# Fitting a helical minibinder to a DUF402 protein

This site on a DUF402 domain-containing protein from Caldilineaceae posed a mixed chemical problem. A target helix exposed methionine, tryptophan and leucine, while a nearby strand and loop offered threonine, arginine and another tryptophan. An 80-residue minibinder had to cover the greasy surface while accommodating the polar groups beside it.

Target sequence: MLTPGAIYRFKRTNELRYYRAARTPSGVDFLYPISVNGSRIADRHPSGRRYVLLYFMTRWGKFAVGGYWLDPRKMFERAYVTDATPQDLELVTEDLADLPAVDAELDNILNRADIELDMEVWGSLLEP

Starting binder: MSKVEEYKKEIKELMKETDKLADEVMEKVKSKKAKNYVHIADIYLADIKYNLPKIKSEKQLKKIIKLLKMVIKTLKDYLQ

Predicted structure:
Amino acid sequence: MLTPGAIYRFKRTNELRYYRAARTPSGVDFLYPISVNGSRIADRHPSGRRYVLLYFMTRWGKFAVGGYWLDPRKMFERAYVTDATPQDLELVTEDLADLPAVDAELDNILNRADIELDMEVWGSLLEP
Amino acid sequence: MSKVEEYKKEIKELMKETDKLADEVMEKVKSKKAKNYVHIADIYLADIKYNLPKIKSEKQLKKIIKLLKMVIKTLKDYLQ
Repeated sequence: MLTPGAIYRFKRTNELRYYRAARTPSGVDFLYPISVNGSRIADRHPSGRRYVLLYFMTRWGKFAVGGYWLDPRKMFERAYVTDATPQDLELVTEDLADLPAVDAELDNILNRADIELDMEVWGSLLEP
Repeated sequence: MSKVEEYKKEIKELMKETDKLADEVMEKVKSKKAKNYVHIADIYLADIKYNLPKIKSEKQLKKIIKLLKMVIKTLKDYLQ
């Protein structure tokens, strides 16, 4: 179980990426990336559009990973399941203010975005 | 009872069965493909549960019923 608003990192990665926990309106815990010290959190799709990966925690403690376009701000069809579990997470701090040089504007975008699950996106992945 | 209410009742019953079968797959089946399918279905079920009270379209409800029946069949196939 994740603590909403708390900051986590994955223990075994060489990349220093921080994630903040939140919860969808449907009650699904997820992680979104935050920028610390100007770190890049977005990847570039072959179409040239920028996106982030969101990690949605299932009831069995795995993460279903979904893509989230930064422009427009909506989910897209990029779902897979990672081997990562909540045990692979390390709590960094419960207070965002403890981190140096956080990009507050980017965090506000992702934290305030109505990050909703998209029935059409997730449903399409269940069709044969 | 209206058609919308009938469809929502059926969806709730299908979700309950899907939930049970998903637990069985996670307990009994070793296939990574099957387990990944169940994890994705879990996210879908959460989304339906939240949105169901707000849906008024018979067409949308019938689409959800069709998909849930397909998911149930797929989960049963994994359990064989």

All structures and outcomes here were computed, so the verdicts on binding describe predicted interface quality, untested by experiment. The binder's helix 2 ran across the site, with helix 1 beside target R59 and W60 and helix 3 beside the target helix. Every edit was made in the binder, starting from the working design, meaning the best so far.

## Helix 2 across the site

The variant I40V/D42E/Y44M was predicted to bind far worse than the start. I40 and Y44 had covered target W122 and L126, while D42 had held both the side chain and backbone of target R59. The variant could not be placed reliably, so no single edit could be blamed.

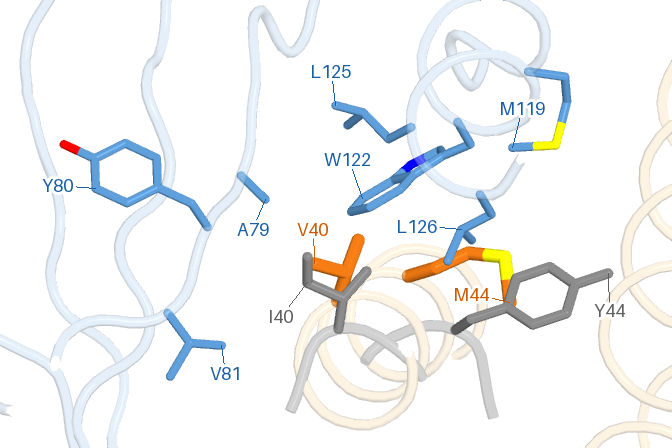
I40V and Y44M near target M119, W122 and L126, with old side chains gray, new ones orange and target residues blue. Throughout, dashed lines are the polar contacts of just the one model drawn; the discussion ignores those that don't recur across predictions.

Y44A/Y50H/M70K came out far behind in the prediction. Y44 had spanned target M119, W122, G123 and L126, whereas alanine reached only W122. H50 gained a hydrogen bond to the target's P25 backbone and K70 a salt bridge to its E127, but these apparently could not offset the lost packing.

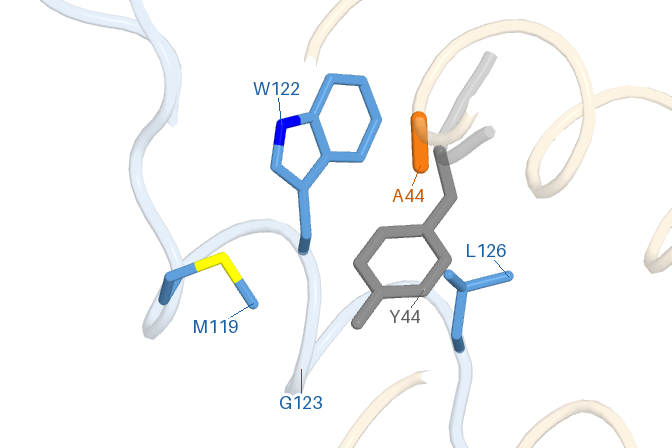
Y44A beside target M119, W122, G123 and L126.

With D19N/H39L/I43L, computed binding went down. N19 gave up the salt bridge to target R59. L39 kept histidine's packing partners but could not hydrogen-bond to target T58, and L43 traded that threonine for target V28 and F56. The lost polar bonds may have contributed.

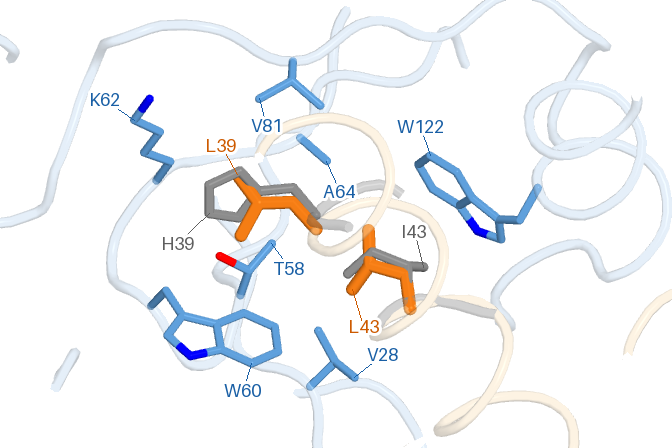
I43L and H39L among target V28, T58, W60 and W122.

N36V/H39D/A46Q was predicted to bind much worse. V36 still met target V81, and Q46 reached target V28. D39 kept the hydrogen bond to target T58 but lost histidine's packing against W60 and K62. Partly burying a charge may have been costly, though the contacts left the cause unclear.

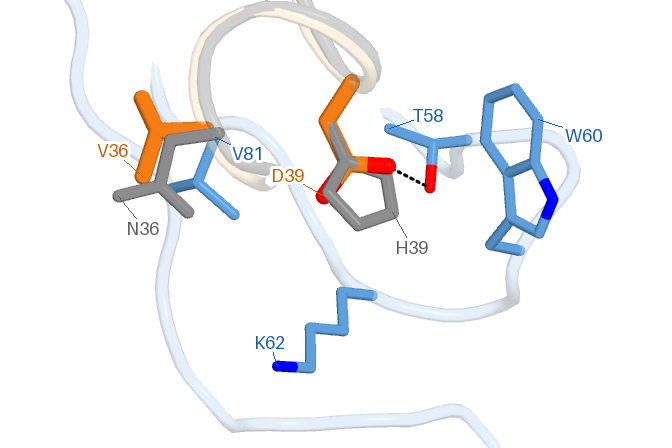
H39D and N36V near target T58, W60, K62 and V81.

For A22W/A46Y/D47Y, computed binding fell sharply. A22 had rested on target W60, A46 had grazed target S26 and V28, and D47 had bonded to the target's M119 backbone. No dependable complex emerged, perhaps because the large rings lacked room.

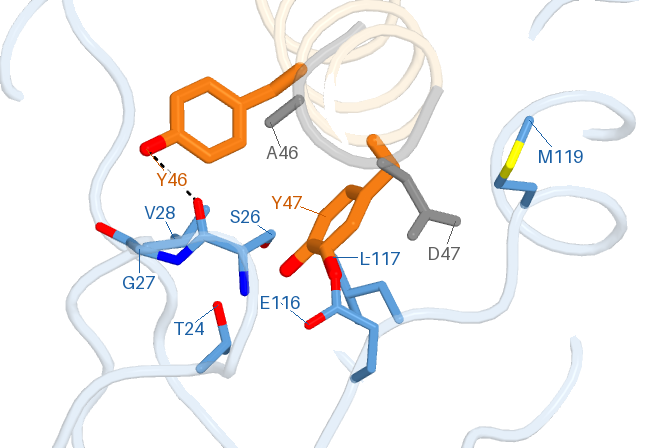
D47Y and A46Y near target S26, V28, L117 and M119.

N36L/I43V/D47L came out behind in the prediction. L36 added contact with target Y80, but the shorter V43 lost target T58 and L117, retaining W122. L47 exchanged a backbone hydrogen bond for packing against target W122. Replacing polar side chains with leucines was not enough in this combination.

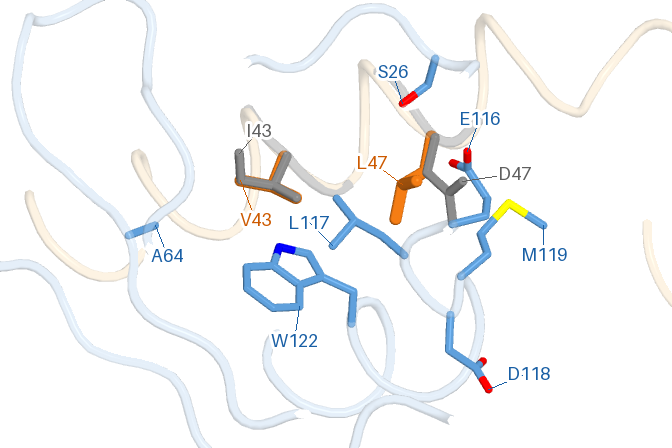
I43V and D47L beside target L117, M119 and W122.

D19L/I40M/D42E was predicted to bind far worse, and its position on the target was uncertain. Both aspartates had paired with target R59. Removing one charge and extending the other may have upset that pairing, while flexible methionine replaced an isoleucine seated on the target helix.

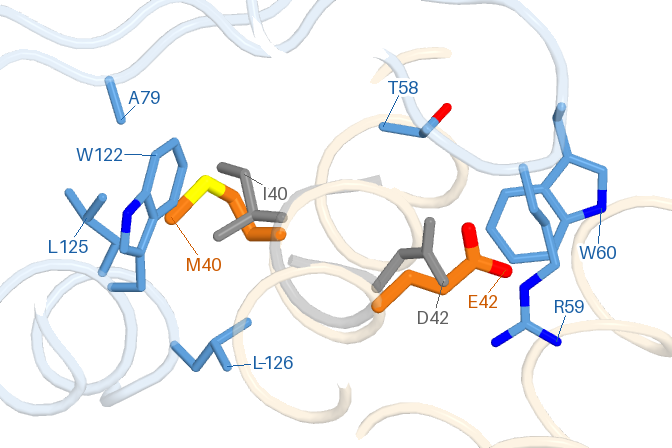
I40M and D42E laid onto the working design's pose, near target R59, W122 and L126.

## Facing the target helix

With I40T/Y44F/I55F, computed binding went down. T40 hydrogen-bonded to the target's A79 backbone but left W122 and L126. F44 kept those two target residues while losing M119 and G123, and F55, in a binder loop, found no lasting partner. Thinner hydrophobic coverage was a plausible cost.

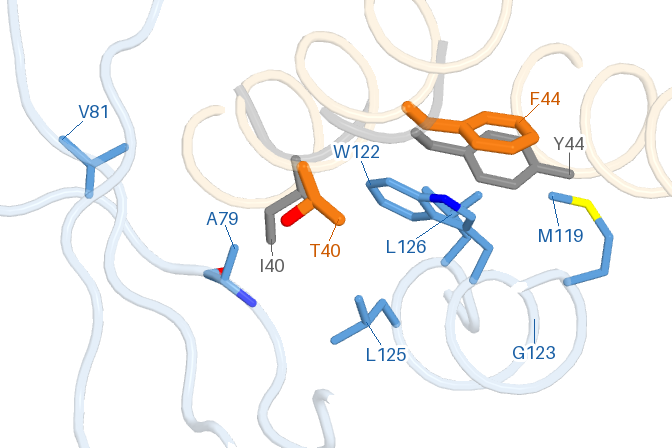
I40T and Y44F near target A79, W122, L125 and L126.

V38F/Y44Q/M70Y fell far behind in the prediction, with no trustworthy bound arrangement. V38 had touched target W60, and M70 target P128. Rings at those positions may have crowded the interface, and polar Q44 probably suited the greasy target helix poorly.

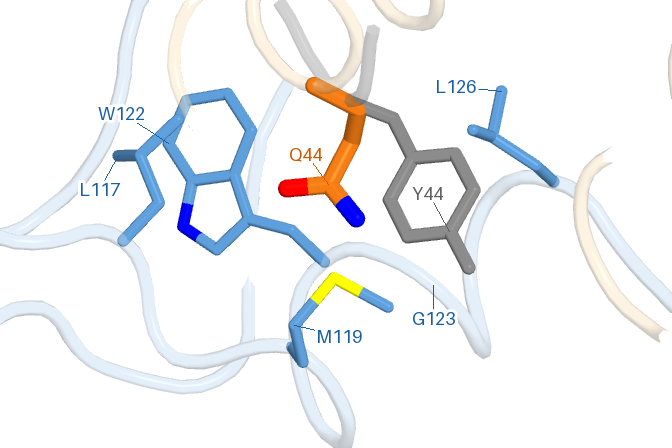
Y44Q beside target M119, W122 and L126.

D19N/Y44M/A46P was predicted to bind better and became the working design. N19 held target R59 through a hydrogen bond instead of a salt bridge. Flexible, nonpolar M44 kept target W122 and L126, while P46 settled against target V28, which alanine had only brushed. Binder K63 and L67 now met target M119. D19N and Y44M had each appeared in losing variants, making the compact proline an attractive explanation, but its effect was never isolated.

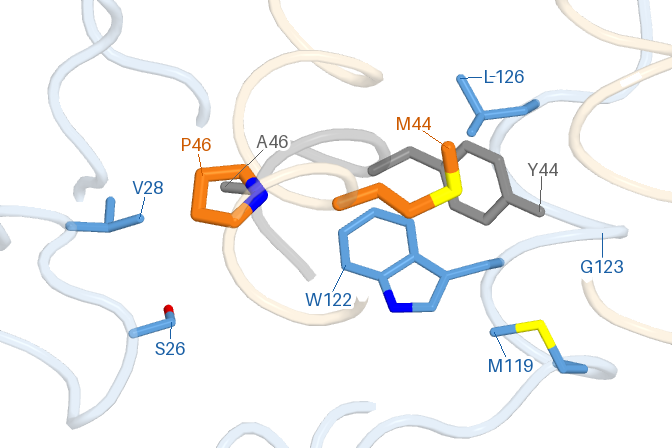
Y44M and A46P near target S26, V28, W122 and L126.

## The arginine loop and its neighbours

Against this new working design, D23E/D42Y/M70Q came out far behind in the prediction. D23 and D42 had both formed salt bridges with target R59, and M70 had covered target L126 and P128. The variant had no reliable placement, possibly because bulky, neutral tyrosine could not replace aspartate at the loop.

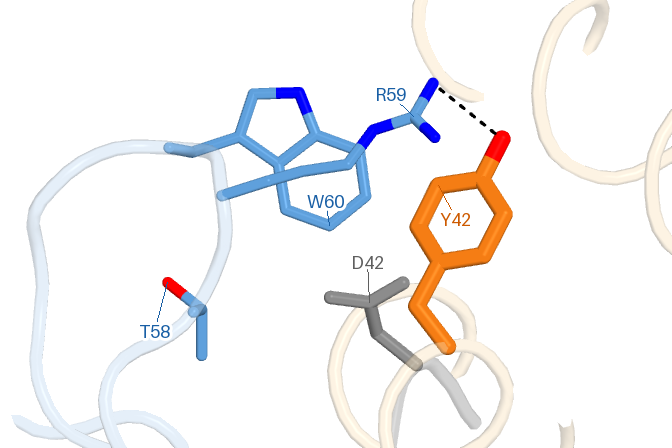
D42Y beside target T58, R59 and W60.

With D42E/L67V/V71F, computed binding dropped steeply. E42 kept the salt bridge to target R59 but lost the bond to its backbone and the packing against target T58. On helix 3, V67 lost target W122, while F71 stayed on target L126. This suggested that length mattered at position 42 as well as charge.

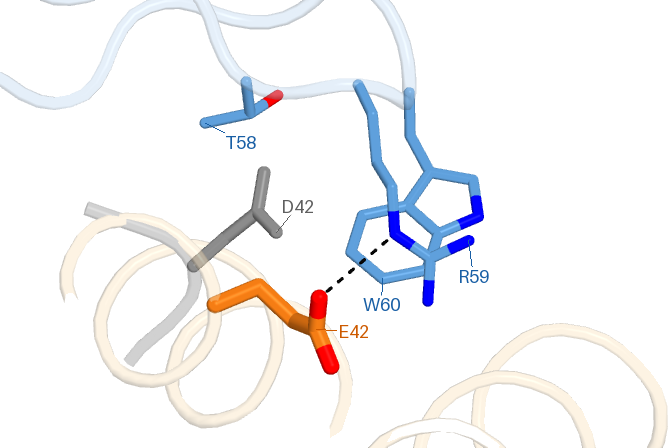
D42E beside target T58, R59 and W60.

D23E/I40V/P46K was predicted to bind much worse. Each edited position kept its target partner: E23 had R59, V40 had L126 and added W122, and K46 had V28. Yet the unedited D42 lost target T58 and the R59 backbone, so the harm may have been indirect.

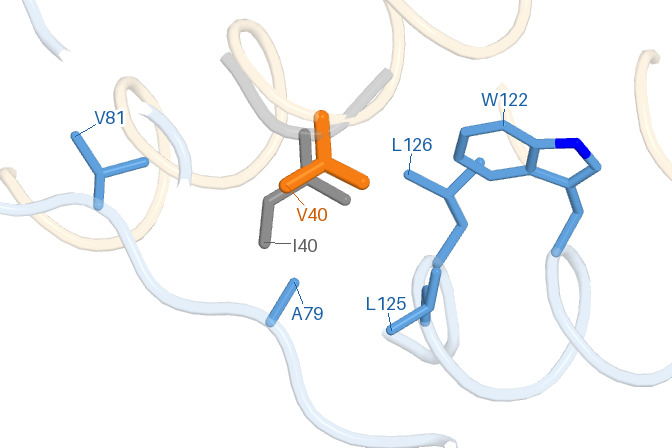
I40V near target A79, W122 and L126.

## The target strands and the flanking contacts

H39Q/M44F/P46A came out behind in the prediction. Q39 preserved the hydrogen bond to target T58 but lost K62, and F44 spread onto target L117 and M119. However, A46 only skimmed target V28, I40 left target L126, and D42 left target T58. These losses apparently outweighed the ring's wider reach.

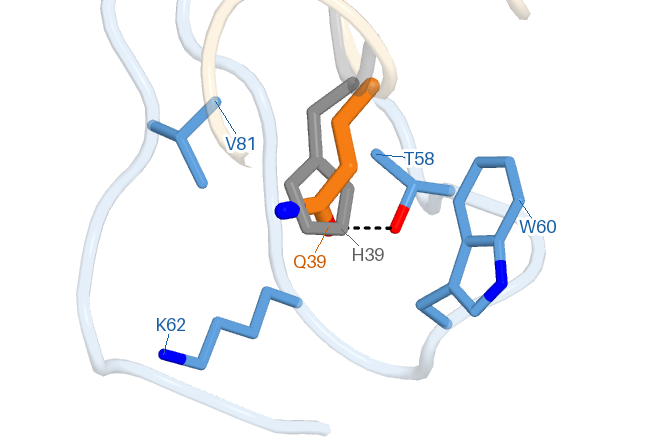
H39Q among target T58, W60, K62 and V81.

For H39S/I40Q/L67W, computed binding went far down. Serine seemed too short to keep the hydrogen bond to target T58. Q40 put a polar side chain against target A79 and L126, and W67 abandoned target M119 and W122 for L126.

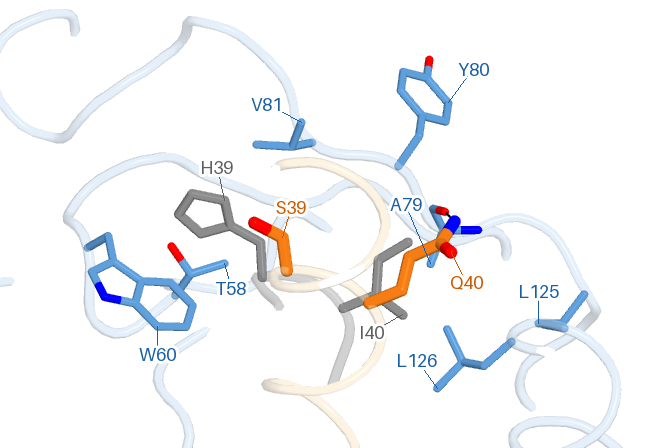
H39S and I40Q near target T58, A79, V81 and L126.

K32L/P46L/L67V was predicted to bind far worse. Uncharged L32 forfeited the salt bridge to target D83. L46 still met target V28, but V67 traded target W122 for G123, and the unedited H39 lost its hydrogen bond to target T58. Any of these changes could have contributed.

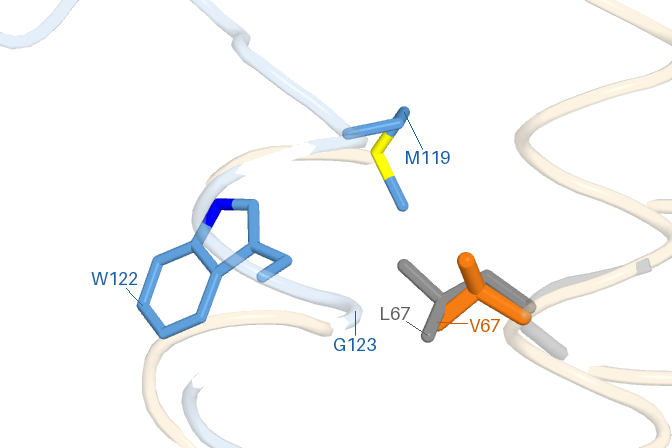
L67V beside target M119, W122 and G123.

N19D/H39N/D47Q came out ahead in the prediction and was carried forward. D19 restored the salt bridge to target R59. N39 kept the hydrogen bond to target T58 and contact with K62, despite losing W60 and V81. Where D47 had merely rested on target L117, Q47 packed against target I115 and W122, hydrogen-bonding to the former's backbone and to the latter. Its longer amide, both donor and acceptor, plausibly helped, though the edits shared the credit.

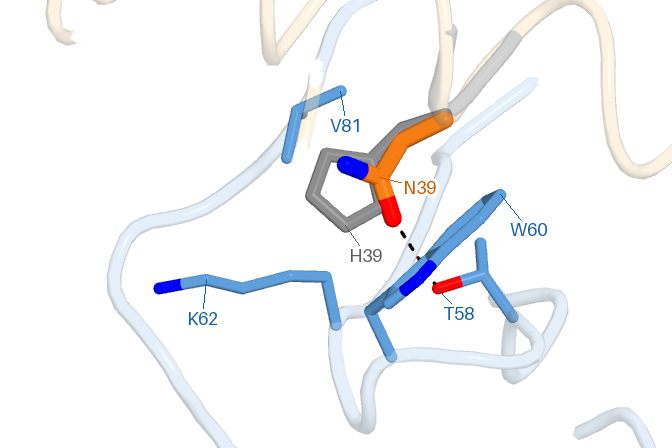
H39N among target T58, W60, K62 and V81.

## The whole interface

That variant was the best overall. It differed from the start by H39N/Y44M/A46P/D47Q and was predicted to bind far better, with a confidently modelled interface.

Final binder: MSKVEEYKKEIKELMKETDKLADEVMEKVKSKKAKNYVNIADIMLPQIKYNLPKIKSEKQLKKIIKLLKMVIKTLKDYLQ

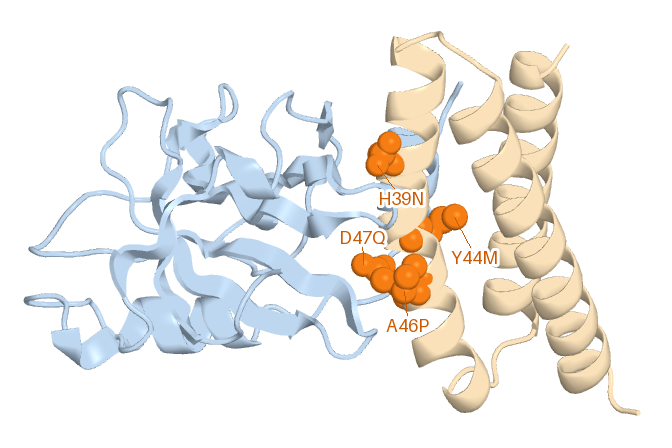
The final complex, with the target pale blue, the binder pale orange and side chains changed from the start as orange spheres.

At target R59, the predictions favored aspartates at binder positions 19, 23 and especially 42. They also favored a neutral hydrogen-bonding N39 at target T58, Q47 bridging target I115 and W122, and positive K32 opposite target D83. Over the target helix they favored nonpolar I40, I43, M44 and L67, with compact P46 against target V28.

Because edits came in groups, the warnings remained inferences. The predictions argued against replacing binder D42 even with glutamate, putting long or bulky side chains at 46, making 40 polar, or trimming the hydrophobic side chains at 43, 44 and 67.